A surface where acidic side chains crowd around a few hydrophobic ones poses an awkward problem: a binder has to cover the greasy parts without burying the neighboring charges unpaired. The site on DNA translocase FtsK from Vibrio was such a surface, built from both helices and loops, and the binder was a nanobody. Every structure and binding effect described here was a computer prediction, with none measured.

The target sequence: MPNNQESANNEQADSGENDELDSLFGEARAFVIETRRASVAALQRHFKIGYNRADRIMEQLEITGNVSTVGANGGREVLVAPQEAK

The starting nanobody: QVQLQESGGGLVQAGGSLRLSCAASGHISSINLVGWFRQAPGKEREFVGAIVLEGDVTSYADSVKDRFTISRDNAKNTVYLEMNNLKPEDTAVYYCAAGRLSRRPVSNEKAYSYWGQGTQVTVSS

Structure prediction before any mutation:
Amino acid sequence: MPNNQESANNEQADSGENDELDSLFGEARAFVIETRRASVAALQRHFKIGYNRADRIMEQLEITGNVSTVGANGGREVLVAPQEAK
Amino acid sequence: QVQLQESGGGLVQAGGSLRLSCAASGHISSINLVGWFRQAPGKEREFVGAIVLEGDVTSYADSVKDRFTISRDNAKNTVYLEMNNLKPEDTAVYYCAAGRLSRRPVSNEKAYSYWGQGTQVTVSS
């Protein structure tokens, strides 16, 4: 996605791209909690979406406390137990 | 501008329950994230939990998960913090806060632009 500057105004909003949860967020959260697979590639494959969208969903999972930050090994932990899902 | 008003605080015995309310008014379309924070005497203010209003996605601090529940009533523009199995360590001033999702974690106070004045919760042993 271009820097919404396309006509005007890429300087005005610093949070615009992350100011709403992606429409797939709920399904992605359930998928990650059930499968314990917290990777961008897993989201891409399962939902048939591009890297940028999957990466954004993963960031949303991180900021809402569902997965850890990326560890030294490049992996993430799922922080919600399967019984706590939804 | 958004105004937040907490209510429901008070004195309760250990093992008891309380429900706090956070009523929002003003430009409420400008927020999609509501959080609860608390500050005990002599301690830094700490994250308790949050709800993203679209989808009712909740998050909790480890110290309160399984005992506290955040919910909301869309018709009343009100978010609730239901606190069960209360412990003396839960004694604090509880603050409601509101903001918009960003790249900041929902546990970070900087994610929130509007704050209530706080309500005291005291848990006696």
């Amino acid at each position: 996605m271009p820097n919404n500057q396309e006509s005007a105004n890429n300087e005005q909003a610093d949070s615009g791209e992350n100011d709403e949860l992606d429409s797939l967020f709920g399904e992605a959260r359930a998928f990650v909690i059930e499968t314990r697979r917290a990777s961008v590639a897993a989201l891409q494959r399962h939902f048939k979406i591009g890297y940028n969208r999957a990466d954004r969903i993963m960031e949303q999972l991180e900021i809402t406390g569902n997965v850890s930050t990326v560890g030294a090994n490049g992996g993430r932990e799922v922080l919600v137990a399967p019984q706590e899902a939804k | 501008q958004v105004q937040l008003q907490e209510s429901g605080g008070g004195l309760v015995q250990a093992g008891g329950s309380l429900r706090l309310s956070c009523a929002a008014s003003g430009h409420i379309s400008s927020i999609n994230l509501v959080g609860w924070f608390r500050q005990a005497p002599g301690k830094e203010r700490e994250f308790v939990g949050a709800i993203v209003l679209e989808g009712d996605v909740t998050s909790y601090a480890d110290s309160v998960k399984d005992r506290f529940t955040i919910s909301r009533d869309n018709a009343k523009n009100t978010v609730y913090l239901e606190m069960n199995n209360l412990k003396p360590e839960d004694t604090a001033v509880y603050y409601c806060a509101a903001g918009r999702l960003s790249r900041r974690p929902v546990s970070n106070e900087k994610a929130y632009s509007y704050w209530g004045q706080g309500t005291q919760v005291t848990v006696s042993s």

Numbering runs sequentially along each chain and follows no antibody scheme. At the start, the binder's CDR1 and CDR2 loops reached the target around D19 to F25, with CDR2 also meeting T64. CDR3 spanned the target's E17 to L21 stretch and the helix carrying E59, I63 and T64. Each mutant was made from the best design so far and compared with it.

The first mutant changed V to N at position 52 and S to G at position 59, both in CDR2. V52 had rested against the target's L21, and S59 had hydrogen bonded to the backbone of the target's T64. It ranked far worse and had no reliable pose. A polar amide is a poor partner for leucine and glycine has no hydroxyl, so either replacement could have been responsible.

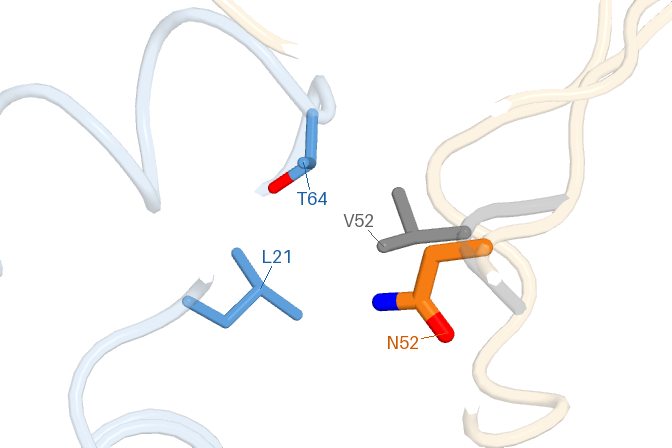
V to N at position 52, overlaid on the earlier pose near target L21 and T64, with the old side chain gray, the new one orange and target residues blue. The close-ups each come from a single predicted structure, whose polar contacts are dashed; a bond that most other predictions lack is treated as absent in the text.

The next mutant paired S to I at position 59 with P to G at position 105, in CDR3. S59 had supplied the bond to T64, while P105 only grazed the target's I63. The ranking was far worse, and the binder could not be placed with confidence. Isoleucine cannot make serine's side-chain hydrogen bond, and glycine may have loosened the loop.

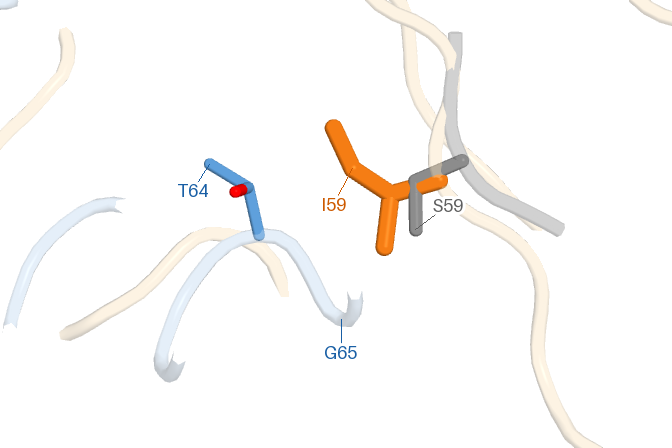
S to I at position 59, with target T64 and G65.

Two CDR3 replacements followed, L to P at position 101 and V to T at position 106. L101 had lain across the target's D19, E20 and L21. V106 had pressed on I63 and T64, its backbone hydrogen bonded to that of I63. This pair ranked far worse, leaving the pose uncertain. Proline may have distorted the loop, or threonine's hydroxyl may have sat badly on a hydrophobic patch.

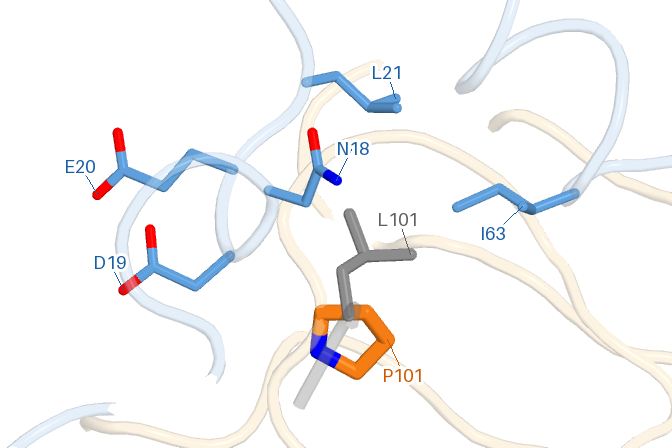
L to P at position 101, overlaid on the earlier pose beside target D19, E20 and L21.

S to R at position 59 was then tried alone, replacing the hydroxyl that bonded to the target's T64. The mutant ranked worse, and no dependable pose emerged. A positive charge might seem natural against an acidic target, but this spot probably needed a short polar group that could meet the backbone at close range.

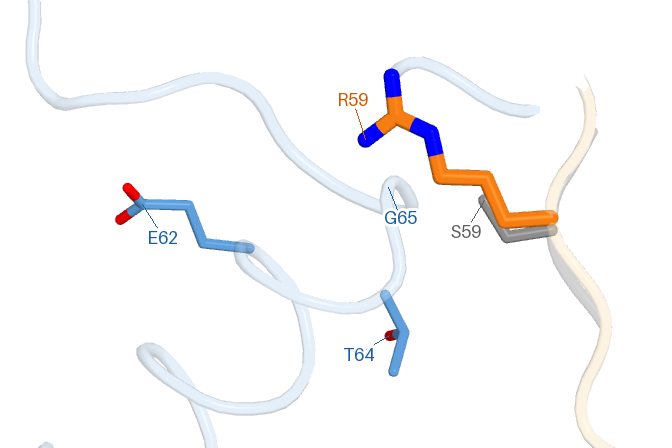
S to R at position 59, near target E62, T64 and G65.

Another mutant combined N to Y at position 32, in CDR1, with S to A at position 59. The old residues had hydrogen bonded to the target backbone, at D19 and T64 respectively. It ranked far worse, with no trustworthy placement. Alanine lacks a hydroxyl and tyrosine holds its own much farther out, so both bonds were plausibly lost.

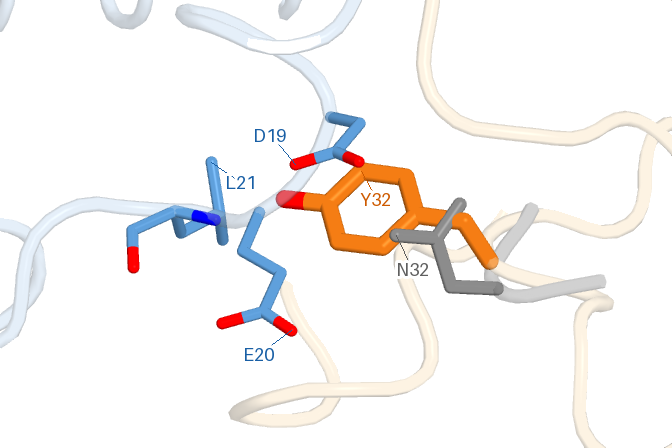
N to Y at position 32, overlaid on the earlier pose by target D19, E20 and L21.

Next came P to K at position 105, where the proline had only brushed the target's I63. This mutant ranked better and became the best design so far. The lysine lightly touched E62 and I63, without a salt bridge. Such faint contact explained little, though a positive charge near the acidic helix, or release from proline's backbone constraint, may have helped.

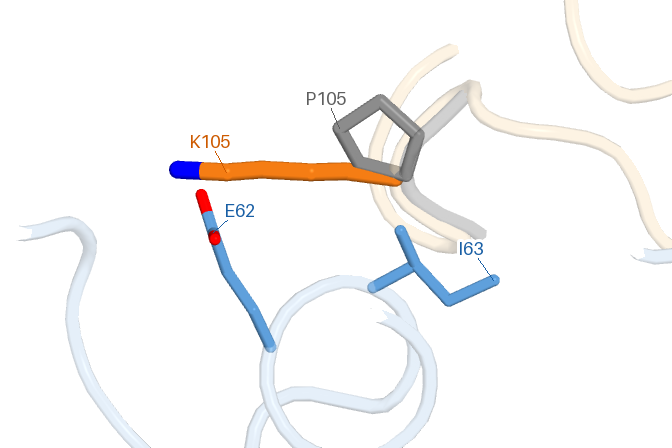
P to K at position 105, with target E62 and I63.

With K105 carried forward, the next replacement was V to L at position 106, whose valine had leaned on the target's I63 and T64. The ranking stayed about the same, so valine was kept. Leucine preserved the backbone bond to I63 and the packing on T64 but no longer packed against I63. Apparently either aliphatic shape could serve here.

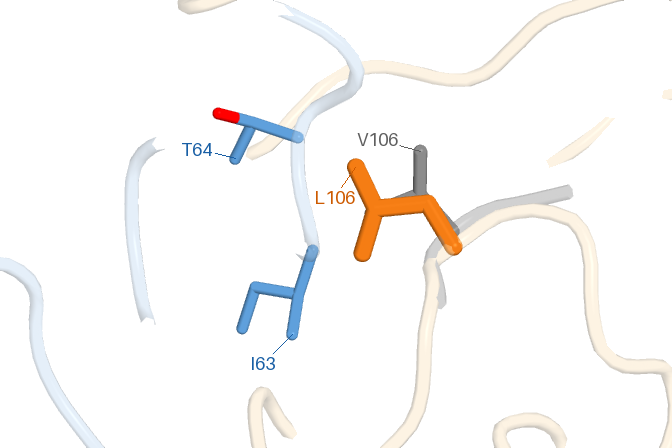
V to L at position 106, against target I63 and T64.

In CDR2, E to Q at position 54 was made together with G to M at position 55. E54 had skimmed the target's L21 and, in the starting design, sat near the like charge of E20. G55 had no lasting contact. The pair ranked better, and both replacements were kept. Q54 packed against E20 and L21 and hydrogen bonded to the L21 backbone, M55 reached S23, and the binder's K105 settled onto I63. Removing a negative charge probably let the loop approach more closely, although methionine's added surface may have contributed too.

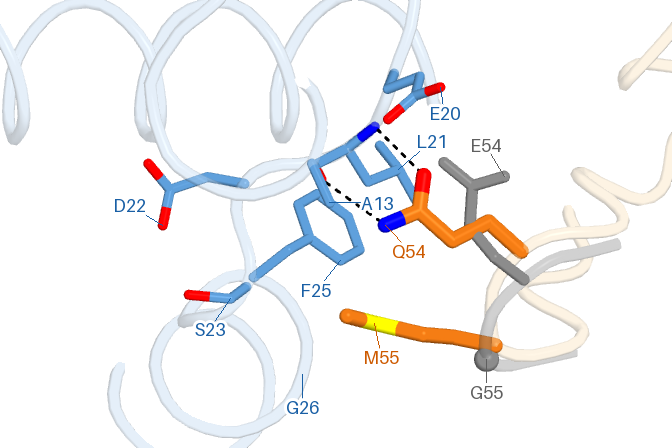
E to Q at position 54 and G to M at position 55, with target E20, L21 and S23.

The following mutant had Q to H at position 54 and R to S at position 103. Q54 had engaged the target's E20 and L21, while R103, in CDR3, had packed against N18 and E59 and formed a salt bridge with E59. It ranked worse. Histidine reproduced glutamine's contacts, and M55 shifted from S23 to L21, but S103 made only glancing contact with N18, E59 and I63. The loss of arginine's reach and charge was the likelier cause, though it was not tested alone.

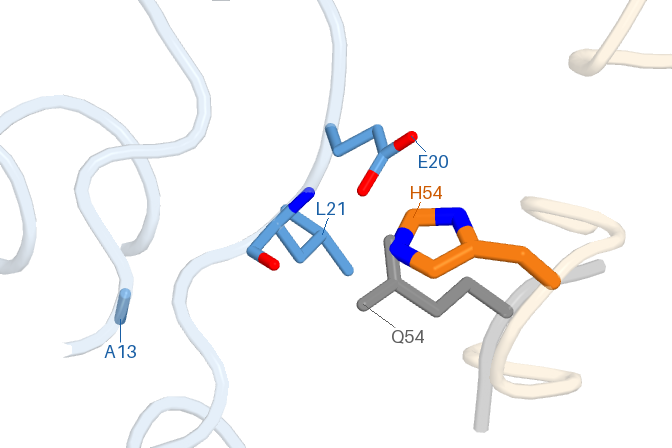
Q to H at position 54, near target E20 and L21.

Q to E at position 54 and K to P at position 105 then restored two starting residues. The glutamine had held the target's E20 and L21, and the lysine had rested on I63. The result ranked far worse, and its pose was unresolved. Both replacements made the binder more negative, which probably suited this acidic site poorly. M55 was still present and evidently could not compensate.

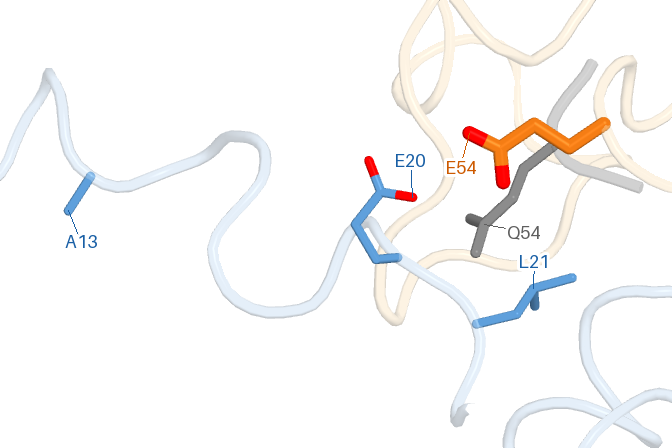
Q to E at position 54, near target E20 and L21.

Q to F at position 54 was next combined with V to L at position 106. Q54 had bonded to the backbone of the target's L21, and V106 had covered I63 and T64. This combination ranked worse. F54 found no steady contact, L106 kept the I63 backbone bond and the T64 packing, and M55 again moved from S23 to L21. Since leucine had earlier made little difference, suspicion fell on phenylalanine, whose ring cannot stand in for a polar amide.

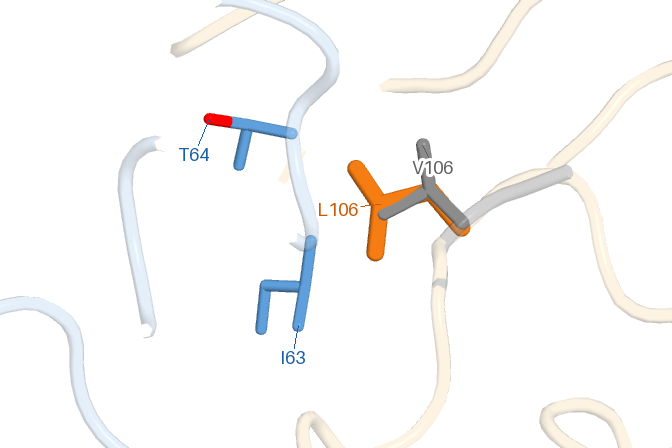
V to L at position 106, with target I63 and T64.

V to L at position 106 was also paired with L to F at position 53, in CDR2. The valine had packed on the target's I63 and T64, whereas L53 had no consistent contact. The mutant ranked better and took over as the best design so far, with both replacements. L106 behaved as before, F53 stayed off the target, and M55 traded S23 for L21, a shift also seen in mutants that ranked worse. The contacts therefore did not explain the gain. F53 may have shaped the loop indirectly, but it was never tried alone.

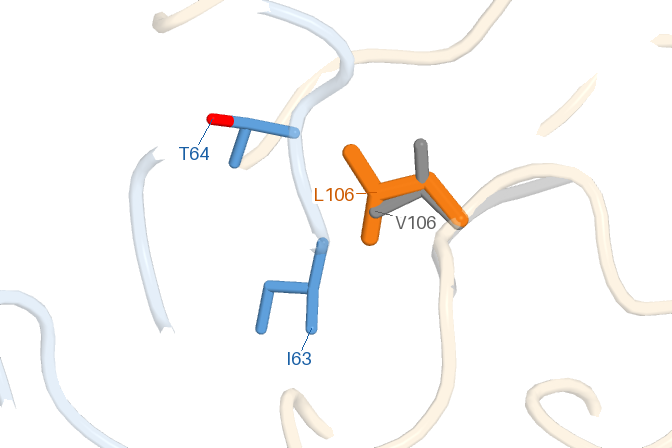
V to L at position 106, beside target I63 and T64.

Then came V to F at position 57, a CDR2 residue that had sat against the target's L21 and F25. The ranking was essentially unchanged, and valine stayed. The ring kept F25 and reached R29 and T64 but gave up L21, so the gains and the loss may have cancelled.

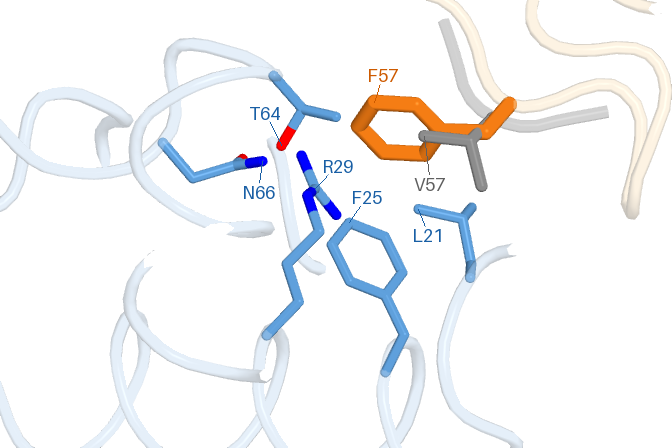
V to F at position 57, among target L21, F25, R29 and T64.

In CDR3, S to Q at position 102 accompanied L to Y at position 106. S102 had been in marginal contact with the target's N18 and I63, and L106 had bonded to the I63 backbone and packed on T64. This mutant ranked far worse and lacked a credible pose. Both new side chains were larger, and either might have pushed the loop away from the helix.

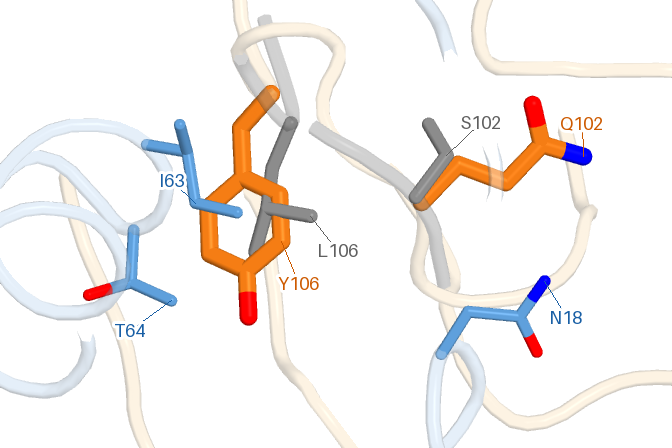
L to Y at position 106 and S to Q at position 102, with target N18, I63 and T64.

A further mutant joined S to A at position 102 with R to P at position 103. The serine had just skirted the target's N18 and I63, while the arginine had lain against N18 and paired with E59. It ranked far worse, with no convincing placement. Proline could not form the salt bridge and may have bent CDR3, although an effect of alanine could not be excluded.

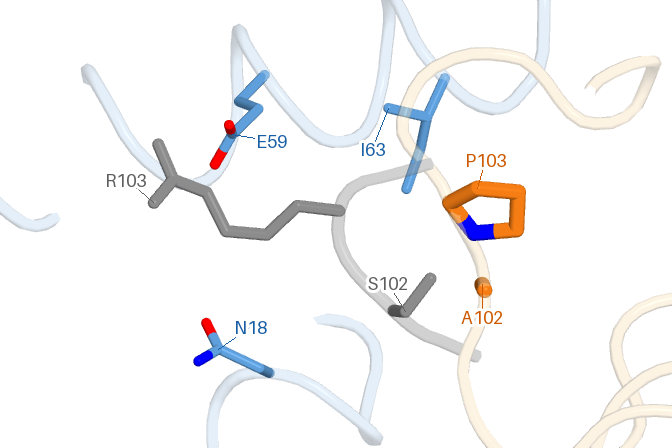
R to P at position 103 and S to A at position 102, overlaid on the earlier pose near target N18, E59 and I63.

S to T at position 59 was tried with L to Q at position 101. S59 had bonded to the target's T64 backbone, and L101 had covered D19, E20 and L21. The ranking came out far worse, and the pose was again uncertain. Threonine retains a hydroxyl, but its methyl may have crowded the bond, or glutamine may have been too polar to cover L21.

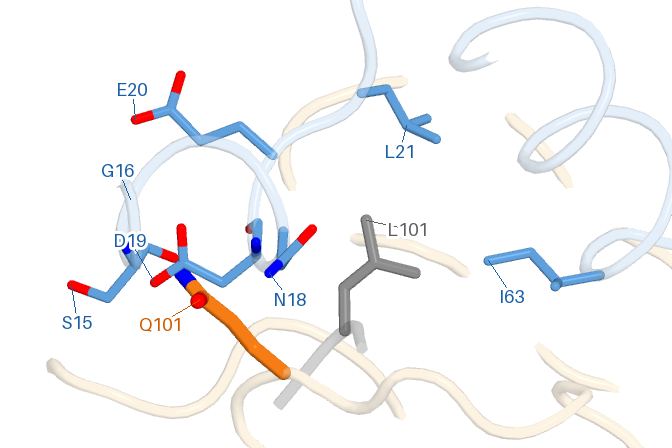
L to Q at position 101, near target D19, E20 and L21.

The overall best design carried F53, Q54, M55, K105 and L106. It ranked far better than the start and had a confidently predicted interface.

Its sequence: QVQLQESGGGLVQAGGSLRLSCAASGHISSINLVGWFRQAPGKEREFVGAIVFQMDVTSYADSVKDRFTISRDNAKNTVYLEMNNLKPEDTAVYYCAAGRLSRRKLSNEKAYSYWGQGTQVTVSS

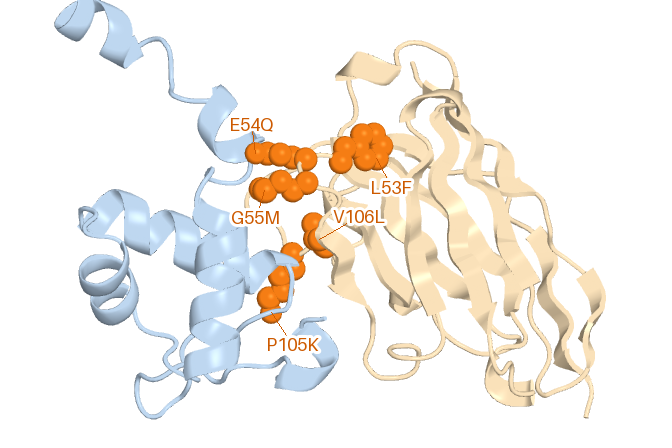
The whole final complex, with the target pale blue, the binder pale orange and the side chains that differ from the start as orange spheres.

Taken together, the predictions favored hydrophobic cover for the target's L21 and F25, with the binder's V52, M55, V57 and L101 gathered on L21 and V57 also meeting F25. Position 57 tolerated phenylalanine, position 106 took valine or leucine against T64, and F53 came along without an evident contact. They also favored positive side chains by the target's acids: the binder's R103 paired with E59, K105 lay against E62 and I63, and R100, which was never varied, paired with D19.

Hydrogen bonds to the target backbone completed the modelled interface, from the binder's N32 to D19, Q54 to L21, S59 to T64 and the main chain of position 106 to I63. The predictions favored keeping serine at 59, where every mutant ranked worse, and a neutral polar residue at 54. They argued against an acid or phenylalanine at 54, losing the arginine at 103, polar residues at 52, 101 or 106, and proline at 101, 103 or 105. Most of these warnings came from paired replacements, so the blame on any single residue remained an inference.